# An antibody Fv against a GntR family transcriptional regulator

An arginine on a helix of the target, a GntR family transcriptional regulator, stood out in the starting complex, where VL surrounded it with acidic side chains and a tryptophan.

Target: MEEQRVGSFRFLIDFSQPLYEQILNQVRSSIAKGEIEMGSKMPSVRDLAQELRMNPNTVMRAYQELERDGLTEKRRGLGTYVTSSSERIASFREQLAMTYIDQFLGQMSSLGLSWEDVQQYIRNRQDGDHEEGGEKA

Starting Fv: VH: QVQLQETGGGLVQPGASMKLSCKASGFTSTQAIIYWVRQRPGQGLEWVAWIFEYVPLGDYNDKVKGRATITRDTSSNTAYLQMSSLTSEDTAVYYCARNMFNSNYWGQGTTVTVSS VL: DIVLTQTPLTLPVSPGQRATISCRASQSFDDEDDSLIQWYQQKPGQPPKLLVYWADELVSGVPARFSGSGSGTDFTLTIHPVEPEDFATYFCQQIGVDGYTFGGGTKLEIK

Predicted starting complex, target first:
């Protein structure tokens, strides 16, 4: 795992694993968290490929997916920019949250946990957070 | 000592199929594209197909679409090119290449001859 | 579908002279970024050897007498001074999601 900076983005890259999904997900996360200023310019394909030591086709396909997400937009002759629409970013954040919730519930179901079991585990975790020192203590 | 080794060439009959292999060894990065390039006798270079080494995404030259399949086996570091319905136009030296952002490596080539 | 047209097809030069090889793309696929053009040298009986990537970046170990330049649709490879070992065929290549298209080649010959 290495930290790499390209423009306003920080990447934590595991070069032993495929880069496409890492780049895509880390850019998505950085924009959704508000760590990247709306309307700012994305690194060029060349700069990102050189700094991350990756094939430019990988970068180009990741940028195509970000545009499909609505998080970026290509301005012909000028490059790719983070959207200036706070509504698009908020919409993407909600979709991502729902995706994570679905994945979580799917994993819990595969463990044989009912809705009530999952709710009880969540309540127990909240009680632990609110009541330092644990039970019995 | 990085190497790419093509195998699977030889003499084939028109209408037959072939399967070429490209085994990579000695590489430490896994972030490359593997592609096949052919060269007909006395002619220039023509790309055939490419595939990401670790993402199941690639494409084909229009001249071979519908009868070519490029695949990879990451556990053996081997890429494959299968082609069917071979004609004399497919007679060529087939090179495998591994491309990065600032370098590429080529095998020595394997010759496919399609003759009646 | 991008077509790369190389000129001339054959370029006779004497050692010590300048050689300039042109590659013209039928369209640009990058509006703002550096062009995804590579240059190769191929000698008879050998696979191609990469010389230049990103239109103007020299591969490590390639002699400084080679240089690439250009943007948009027009790119050149320059060799100055030409050395005896430089007589070979040169290909440009455009990298893109649509494929890895090569130019038709330019044969550099002794004059």
């Amino acid at each position: 795992m290495e930290e790499q900076r390209v423009g306003s983005f920080r990447f934590l890259i595991d070069f032993s694993q495929p880069l496409y999904e890492q780049i895509l997900n880390q850019v998505r996360s950085s924009i959704a968290k508000g760590e990247i200023e709306m309307g700012s310019k994305m690194p060029s394909v060349r700069d990102l490929a050189q700094e991350l030591r990756m094939n430019p086709n990988t970068v180009m396909r990741a940028y195509q997916e970000l545009e499909r997400d609505g998080l970026t937009e290509k301005r012909r002759g000028l490059g790719t920019y983070v959207t200036s629409s706070s509504e698009r970013i908020a919409s993407f954040r909600e979709q991502l949250a729902m995706t994570y919730i679905d994945q979580f519930l799917g994993q819990m179901s595969s463990l044989g946990l009912s809705w009530e079991d999952v709710q009880q585990y969540i309540r127990n975790r909240q009680d632990g957070d609110h009541e330092e020192g644990g039970e019995k203590a | 000592q990085v190497q790419l080794q093509e195998t699977g060439g030889g003499l084939v009959q028109p209408g037959a199929s072939m399967k070429l292999s490209c085994k990579a060894s000695g590489f430490t990065s896994t972030q490359a594209i593997i592609y096949w390039v052919r060269q007909r006798p006395g002619q220039g270079l023509e790309w055939v197909a490419w595939i990401f080494e670790y993402v199941p995404l690639g494409d084909y030259n229009d001249k071979v679409k519908g009868r070519a399949t490029i695949t990879r086996d990451t556990s053996s570091n081997t890429a494959y090119l299968q082609m069917s319905s071979l004609t004399s136009e497919d007679t060529a030296v087939y090179y495998c290449a591994r491309n990065m952002f600032n370098s590429n490596y080529w095998g020595q080539g394997t010759t496919v001859t399609v003759s009646s | 579908d991008i077509v790369l047209t190389q000129t001339p097809l054959t370029l006779p030069v004497s050692p010590g002279q300048r050689a300039t090889i042109s590659c013209r793309a039928s369209q640009s696929f990058d509006d703002e970024d550096d062009s995804l053009i590579q240059w190769y040298q191929q000698k008879p009986g050998q696979p191609p050897k990469l010389l230049v990537y990103w239109a103007d970046e020299l591969v490590s170990g390639v002699p400084a007498r080679f240089s690439g330049s250009g943007s948009g649709t027009d790119f050149t490879l320059t060799i100055h001074p030409v050395e005896p070992e430089d007589f070979a065929t040169y290909f440009c290549q455009q990298i893109g999601v649509d494929g890895y298209t090569f130019g038709g080649g330019t044969k550099l010959e002794i004059k």

All structures and effects here were predicted by a model, and none was tested experimentally. Numbering is sequential along each chain, and residues without a VH or VL label are the target's. Each mutant was made from, and compared with, the best design so far, called the template.

## The central asparagines and the flanks

The first mutant was VH I33->L/VL G96->Y. The isoleucine had rested against N55 and N57, while the glycine grazed N57 and M60. The predicted interaction kept about the strength of the template, which stayed unchanged. Leucine held only N57 and tyrosine scarcely reached M60, so the added bulk apparently buried little.

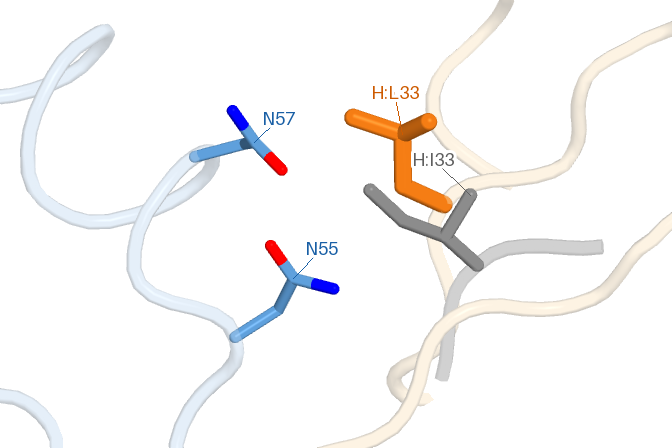
VH I33->L beside N55 and N57, with the old side chain gray, the new one orange and target residues blue. Here and below, any dashes link polar atoms that lie close in one sampled model; the discussion ignores those that don't recur across predictions.

VL D31->Y/D34->Y replaced two aspartates, the first without a steady partner and the second lying against R46. The change decreased predicted affinity and was dropped. The mutant could not be placed confidently, so contacts offered no explanation, though two large rings may have been hard to fit into this acidic loop.

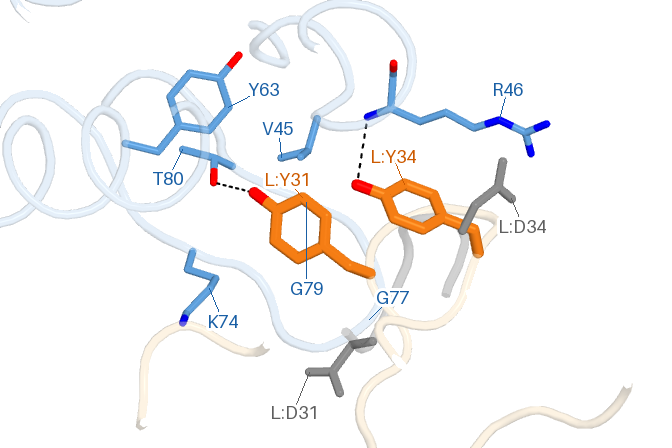
VL D31->Y/D34->Y, with target residues including V45, R46 and K74.

In VH T30->W/M100->T, the threonine had brushed F15 and S16, and the methionine R53 and N55. The modelled complex stayed about as strong, and neither mutation was kept. Tryptophan lay against S16 and hydrogen-bonded to its backbone, but VH Q31 lost its bond to the L19 backbone, perhaps cancelling the gain.

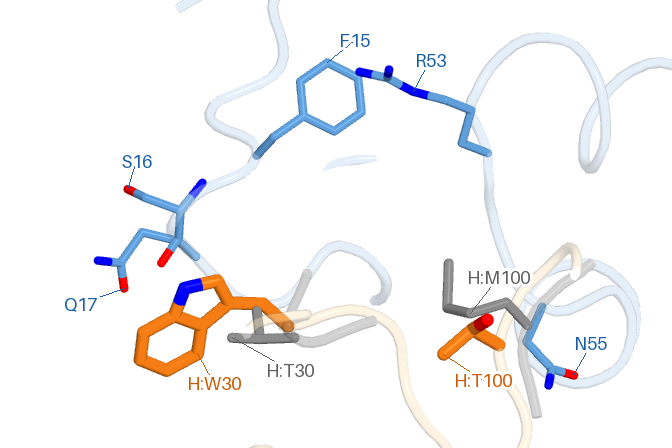
VH T30->W/M100->T with F15, S16, Q17, R53 and N55.

VL D34->G/E57->D altered two partners of R46, the aspartate that leaned on it and a glutamate that formed a salt bridge. Predicted affinity moved downward, and the template stood. No reliable pose emerged. Glycine may have loosened its loop, or the shorter acid may have fitted less well.

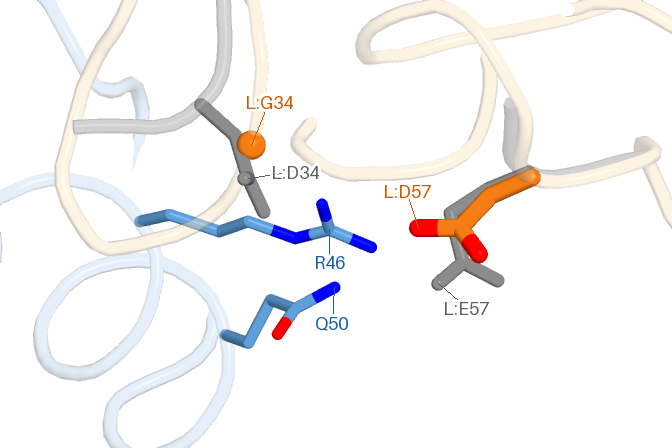
VL D34->G/E57->D overlaid on the template's pose, near R46 and Q50.

VH L57->F/F101->W enlarged a leucine with no steady contact and a phenylalanine resting on R53. The pair was computed to be affinity-neutral and was left behind. The new phenylalanine reached Y20 and R61, and the tryptophan covered Q50, R53 and M54. The contacts did not explain why this wider footprint brought no benefit.

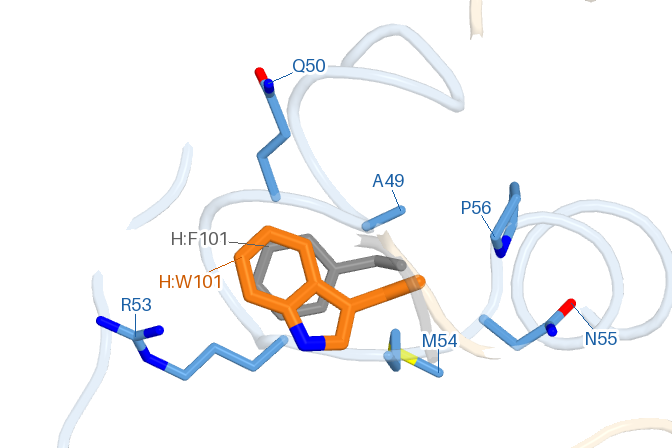
VH F101->W, with target residues including Q50, R53 and M54.

VH Y54->G/VL Y100->R removed one tyrosine that skimmed P18 and another that hydrogen-bonded to N57. The predicted interaction lost strength against the template, and the mutant was discarded. Its pose was uncertain. A more flexible VH loop or a poorly accommodated charge near N57 could each have contributed.

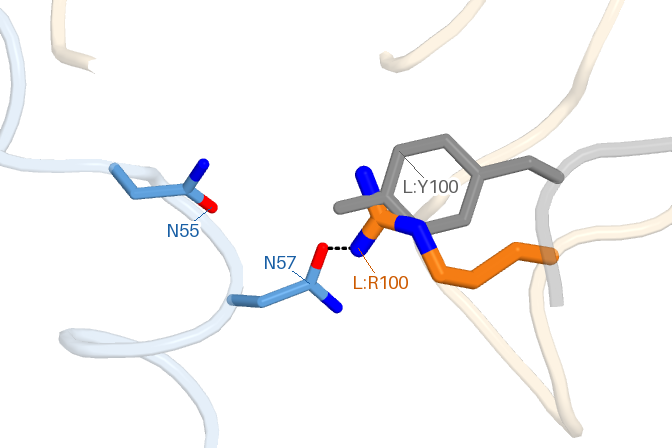
VL Y100->R near N55 and N57.

In VH Q31->H/V55->F, the glutamine had bonded to the backbone of F15, Q17 and L19, while the valine just reached Y20. The change left predicted affinity essentially unaltered and was not adopted. Histidine kept only the F15 bond, lying against F15 and L19, and phenylalanine covered P18, Y20 and E21. Added packing may have compensated for the lost hydrogen bonds.

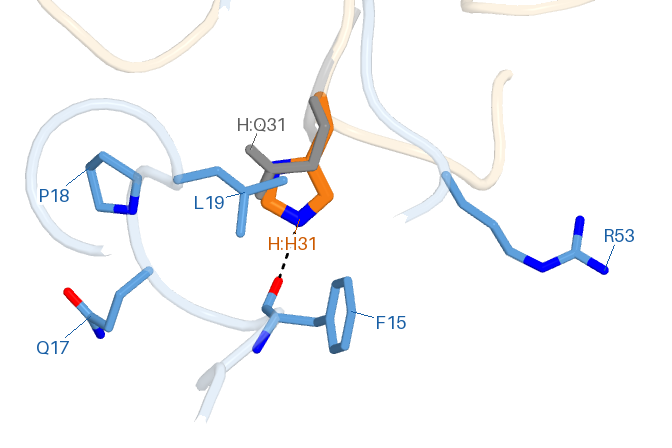
VH Q31->H with F15, Q17, P18, L19 and R53.

## Around R46 and across the VL face

VL E32->D/D56->P changed a glutamate that paired with K41 and touched G77, and an aspartate that paired with R46. Owing to these mutations, the modelled complex strengthened, and this mutant became the template. Both salt bridges were absent from its pose: VL D32 had no steady partner, and the proline only grazed R46. However, VL L36 now lay against R46, VL W54 made a backbone hydrogen bond to it, and VH F101 reached M54. Proline restricts the backbone and may have shaped the loop to receive the arginine, although neither mutation was tried alone.

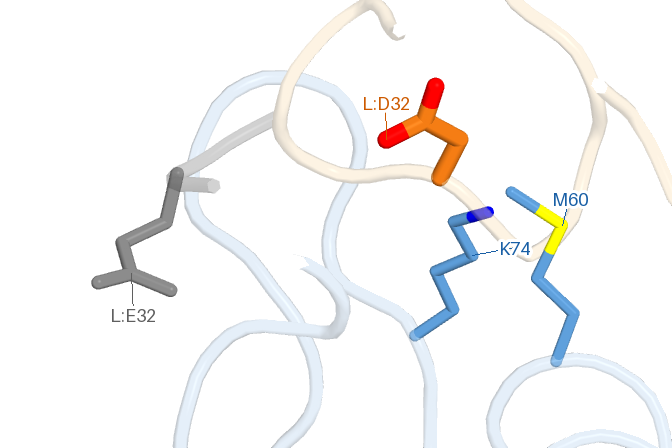
VL E32->D near M60 and K74, with the earlier binder overlaid on the mutant's pose.

VH D59->L/VL L36->R replaced an aspartate at the edge of R61 and a leucine nestled against R46, P56 and M60. Predicted affinity moved sharply downward, so the template was retained. There was no trustworthy pose to inspect. A positive charge in a largely nonpolar contact beside R46 was a plausible cause, but losing the acid near R61 could also have mattered.

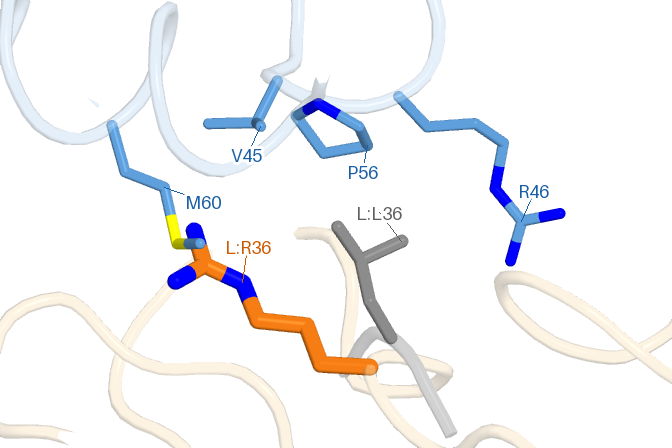
VL L36->R among V45, R46, P56 and M60.

In VH Y54->F/VL D32->L, the tyrosine had been resting on P18 and the aspartate had no stable contact. The prediction was affinity-neutral, and neither was carried forward. Phenylalanine touched P18 more lightly and leucine found no partner, suggesting that the hydroxyl and the acid contributed little in this template.

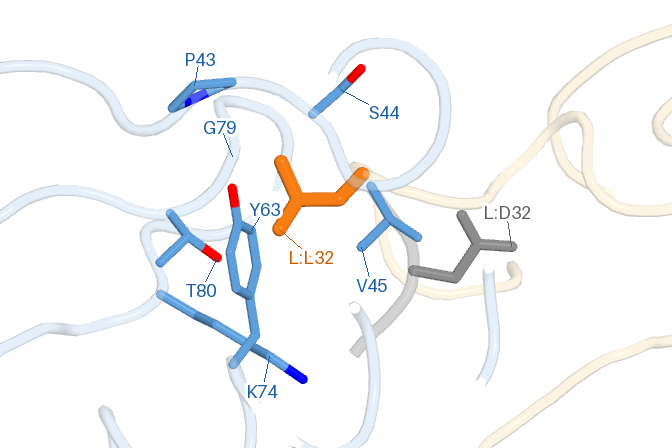
VL D32->L, with target residues including S44, V45 and G79.

VH G58->Y/VL Y100->M exchanged a glycine that brushed R61 and the tyrosine that lay against N57 and bonded to it. The modelled interaction roughly matched the template's strength, and the template stayed. Neither new residue made steady contact, and VH N99 lost its backbone bond to N55. VH Y35 gained a hydrogen bond to N57, possibly standing in for the missing tyrosine.

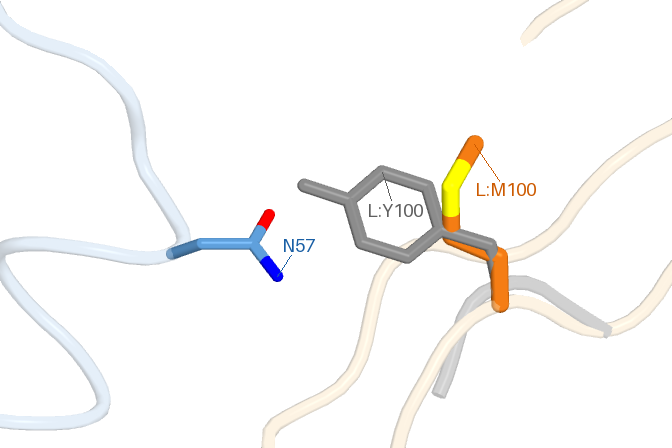
VL Y100->M beside N57.

VL D33->E/P56->D lengthened an aspartate with no steady partner and reverted the proline at the edge of R46. The change decreased predicted affinity, so the proline remained. The salt bridge to R46 returned and VL D34 engaged it too, but the packing from VL L36 and the backbone bond from VL W54 disappeared. This supported the idea that loop shape mattered more here than another charge pair, though the accompanying glutamate could have shared the blame.

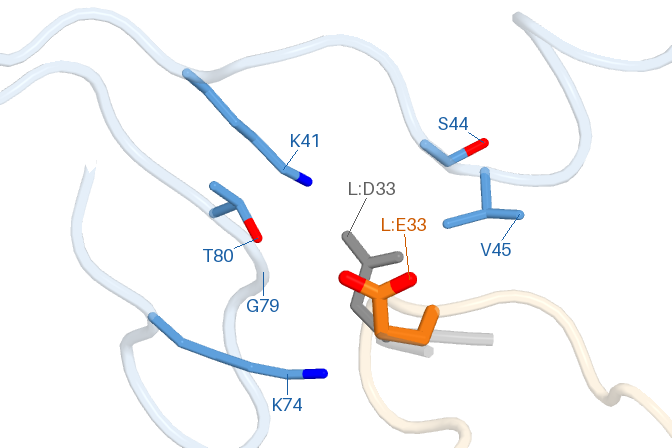
VL D33->E, with target residues including K41, S44 and G79.

## The N57 to R61 helix and the rim

In VH F52->D/VL V97->P, the phenylalanine had covered N57, T58 and R61. The valine had touched M60 and R61, bonding to the latter through its backbone. With these mutations the computed complex strengthened, and both entered the template. Aspartate hydrogen-bonded to T58 and proline sat against M60, while VH W50 gained contact with N57 and VL I95 with P56. VH I33 let go of N57, and VL L36 of M60. A small polar partner and a stiffer loop may together have seated the helix better.

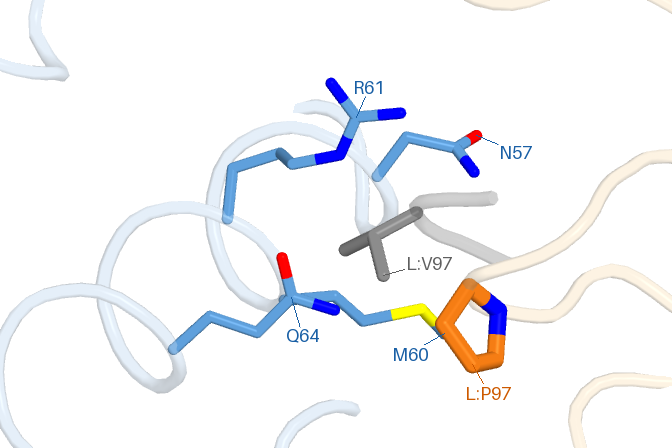
VL V97->P with N57, M60, R61 and Q64.

VL D30->K/S35->Y changed an aspartate that skimmed S44 and V45 and a serine that skimmed R46. The modelled complex held about as before, and the pair was not kept. Lysine only grazed G77, and tyrosine made no lasting contact. VL D34 paired with K74, while VL D32 lost a salt bridge to K41 present in this template and VL G96 lost a backbone bond to N57. The VL loops seemed to trade contacts without net gain.

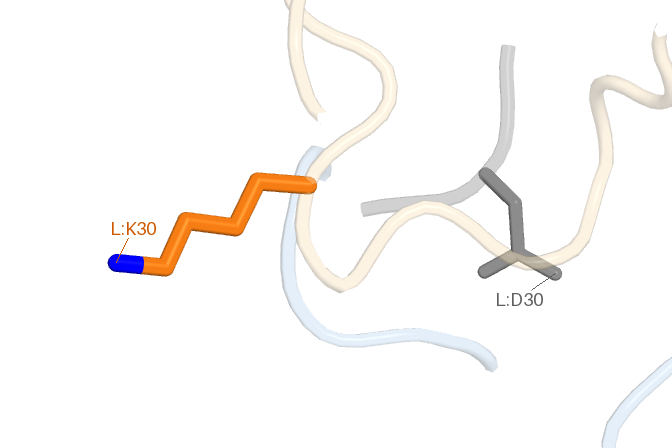
VL D30->K, with the earlier binder overlaid on the mutant's pose and no target residue near enough to draw.

VH T30->I/VL Y100->F replaced the threonine lying loosely along F15 to P18 and the tyrosine bonded to N57. Predicted affinity moved upward, and the mutant became the template. Isoleucine settled against Q17 and P18, and phenylalanine kept the ring on N57 without the hydrogen bond. The salt bridge from VL E57 to R46 was lost. Better nonpolar packing at the rim, or one less hydroxyl to strip of water, could have accounted for the gain.

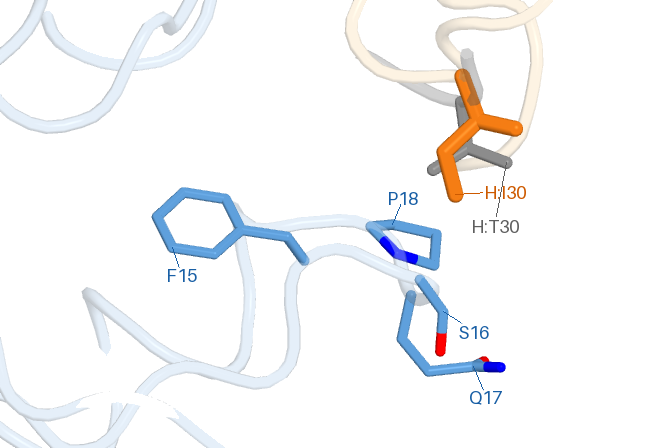
VH T30->I along F15, S16, Q17 and P18.

## The interface as a whole

The best design carried VH T30->I/F52->D and VL E32->D/D56->P/V97->P/Y100->F. It was predicted to bind far better than the starting Fv, with moderate confidence in the modelled interface.

Best design: VH: QVQLQETGGGLVQPGASMKLSCKASGFTSIQAIIYWVRQRPGQGLEWVAWIDEYVPLGDYNDKVKGRATITRDTSSNTAYLQMSSLTSEDTAVYYCARNMFNSNYWGQGTTVTVSS VL: DIVLTQTPLTLPVSPGQRATISCRASQSFDDDDDSLIQWYQQKPGQPPKLLVYWAPELVSGVPARFSGSGSGTDFTLTIHPVEPEDFATYFCQQIGPDGFTFGGGTKLEIK

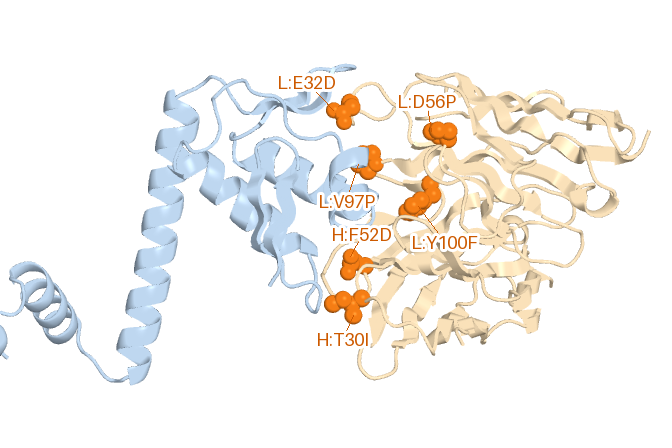
The whole final complex, with the target pale blue, the binder pale orange and side chains that differ from the start as orange spheres.

Around R46, the predictions favored close packing and backbone hydrogen bonds over extra salt bridges, using nonpolar VL L36, aromatic VL W54 and rigid VL P56. Along the central helix they favored rings against N57 (VH W50 and VL F100), a small hydrogen-bond acceptor for T58 (VH D52) and VL P97 against M60, with acidic VH D59 paired to R61. At the rim, the favored design placed aliphatic VH I30 on P18, the amide of VH Q31 against the target backbone, and aromatic VH F101 on R53 and M54.

Because mutations came in pairs, these individual preferences remained inferences. The predictions argued most strongly against arginine at VL 36 combined with loss of the acid at VH 59. They also disfavored both pairs that replaced VL D34, glycine at VH 54 with arginine at VL 100, and restoring aspartate at VL 56 alongside glutamate at VL 33. Larger aromatic side chains at the rim added contact without a predicted gain in affinity.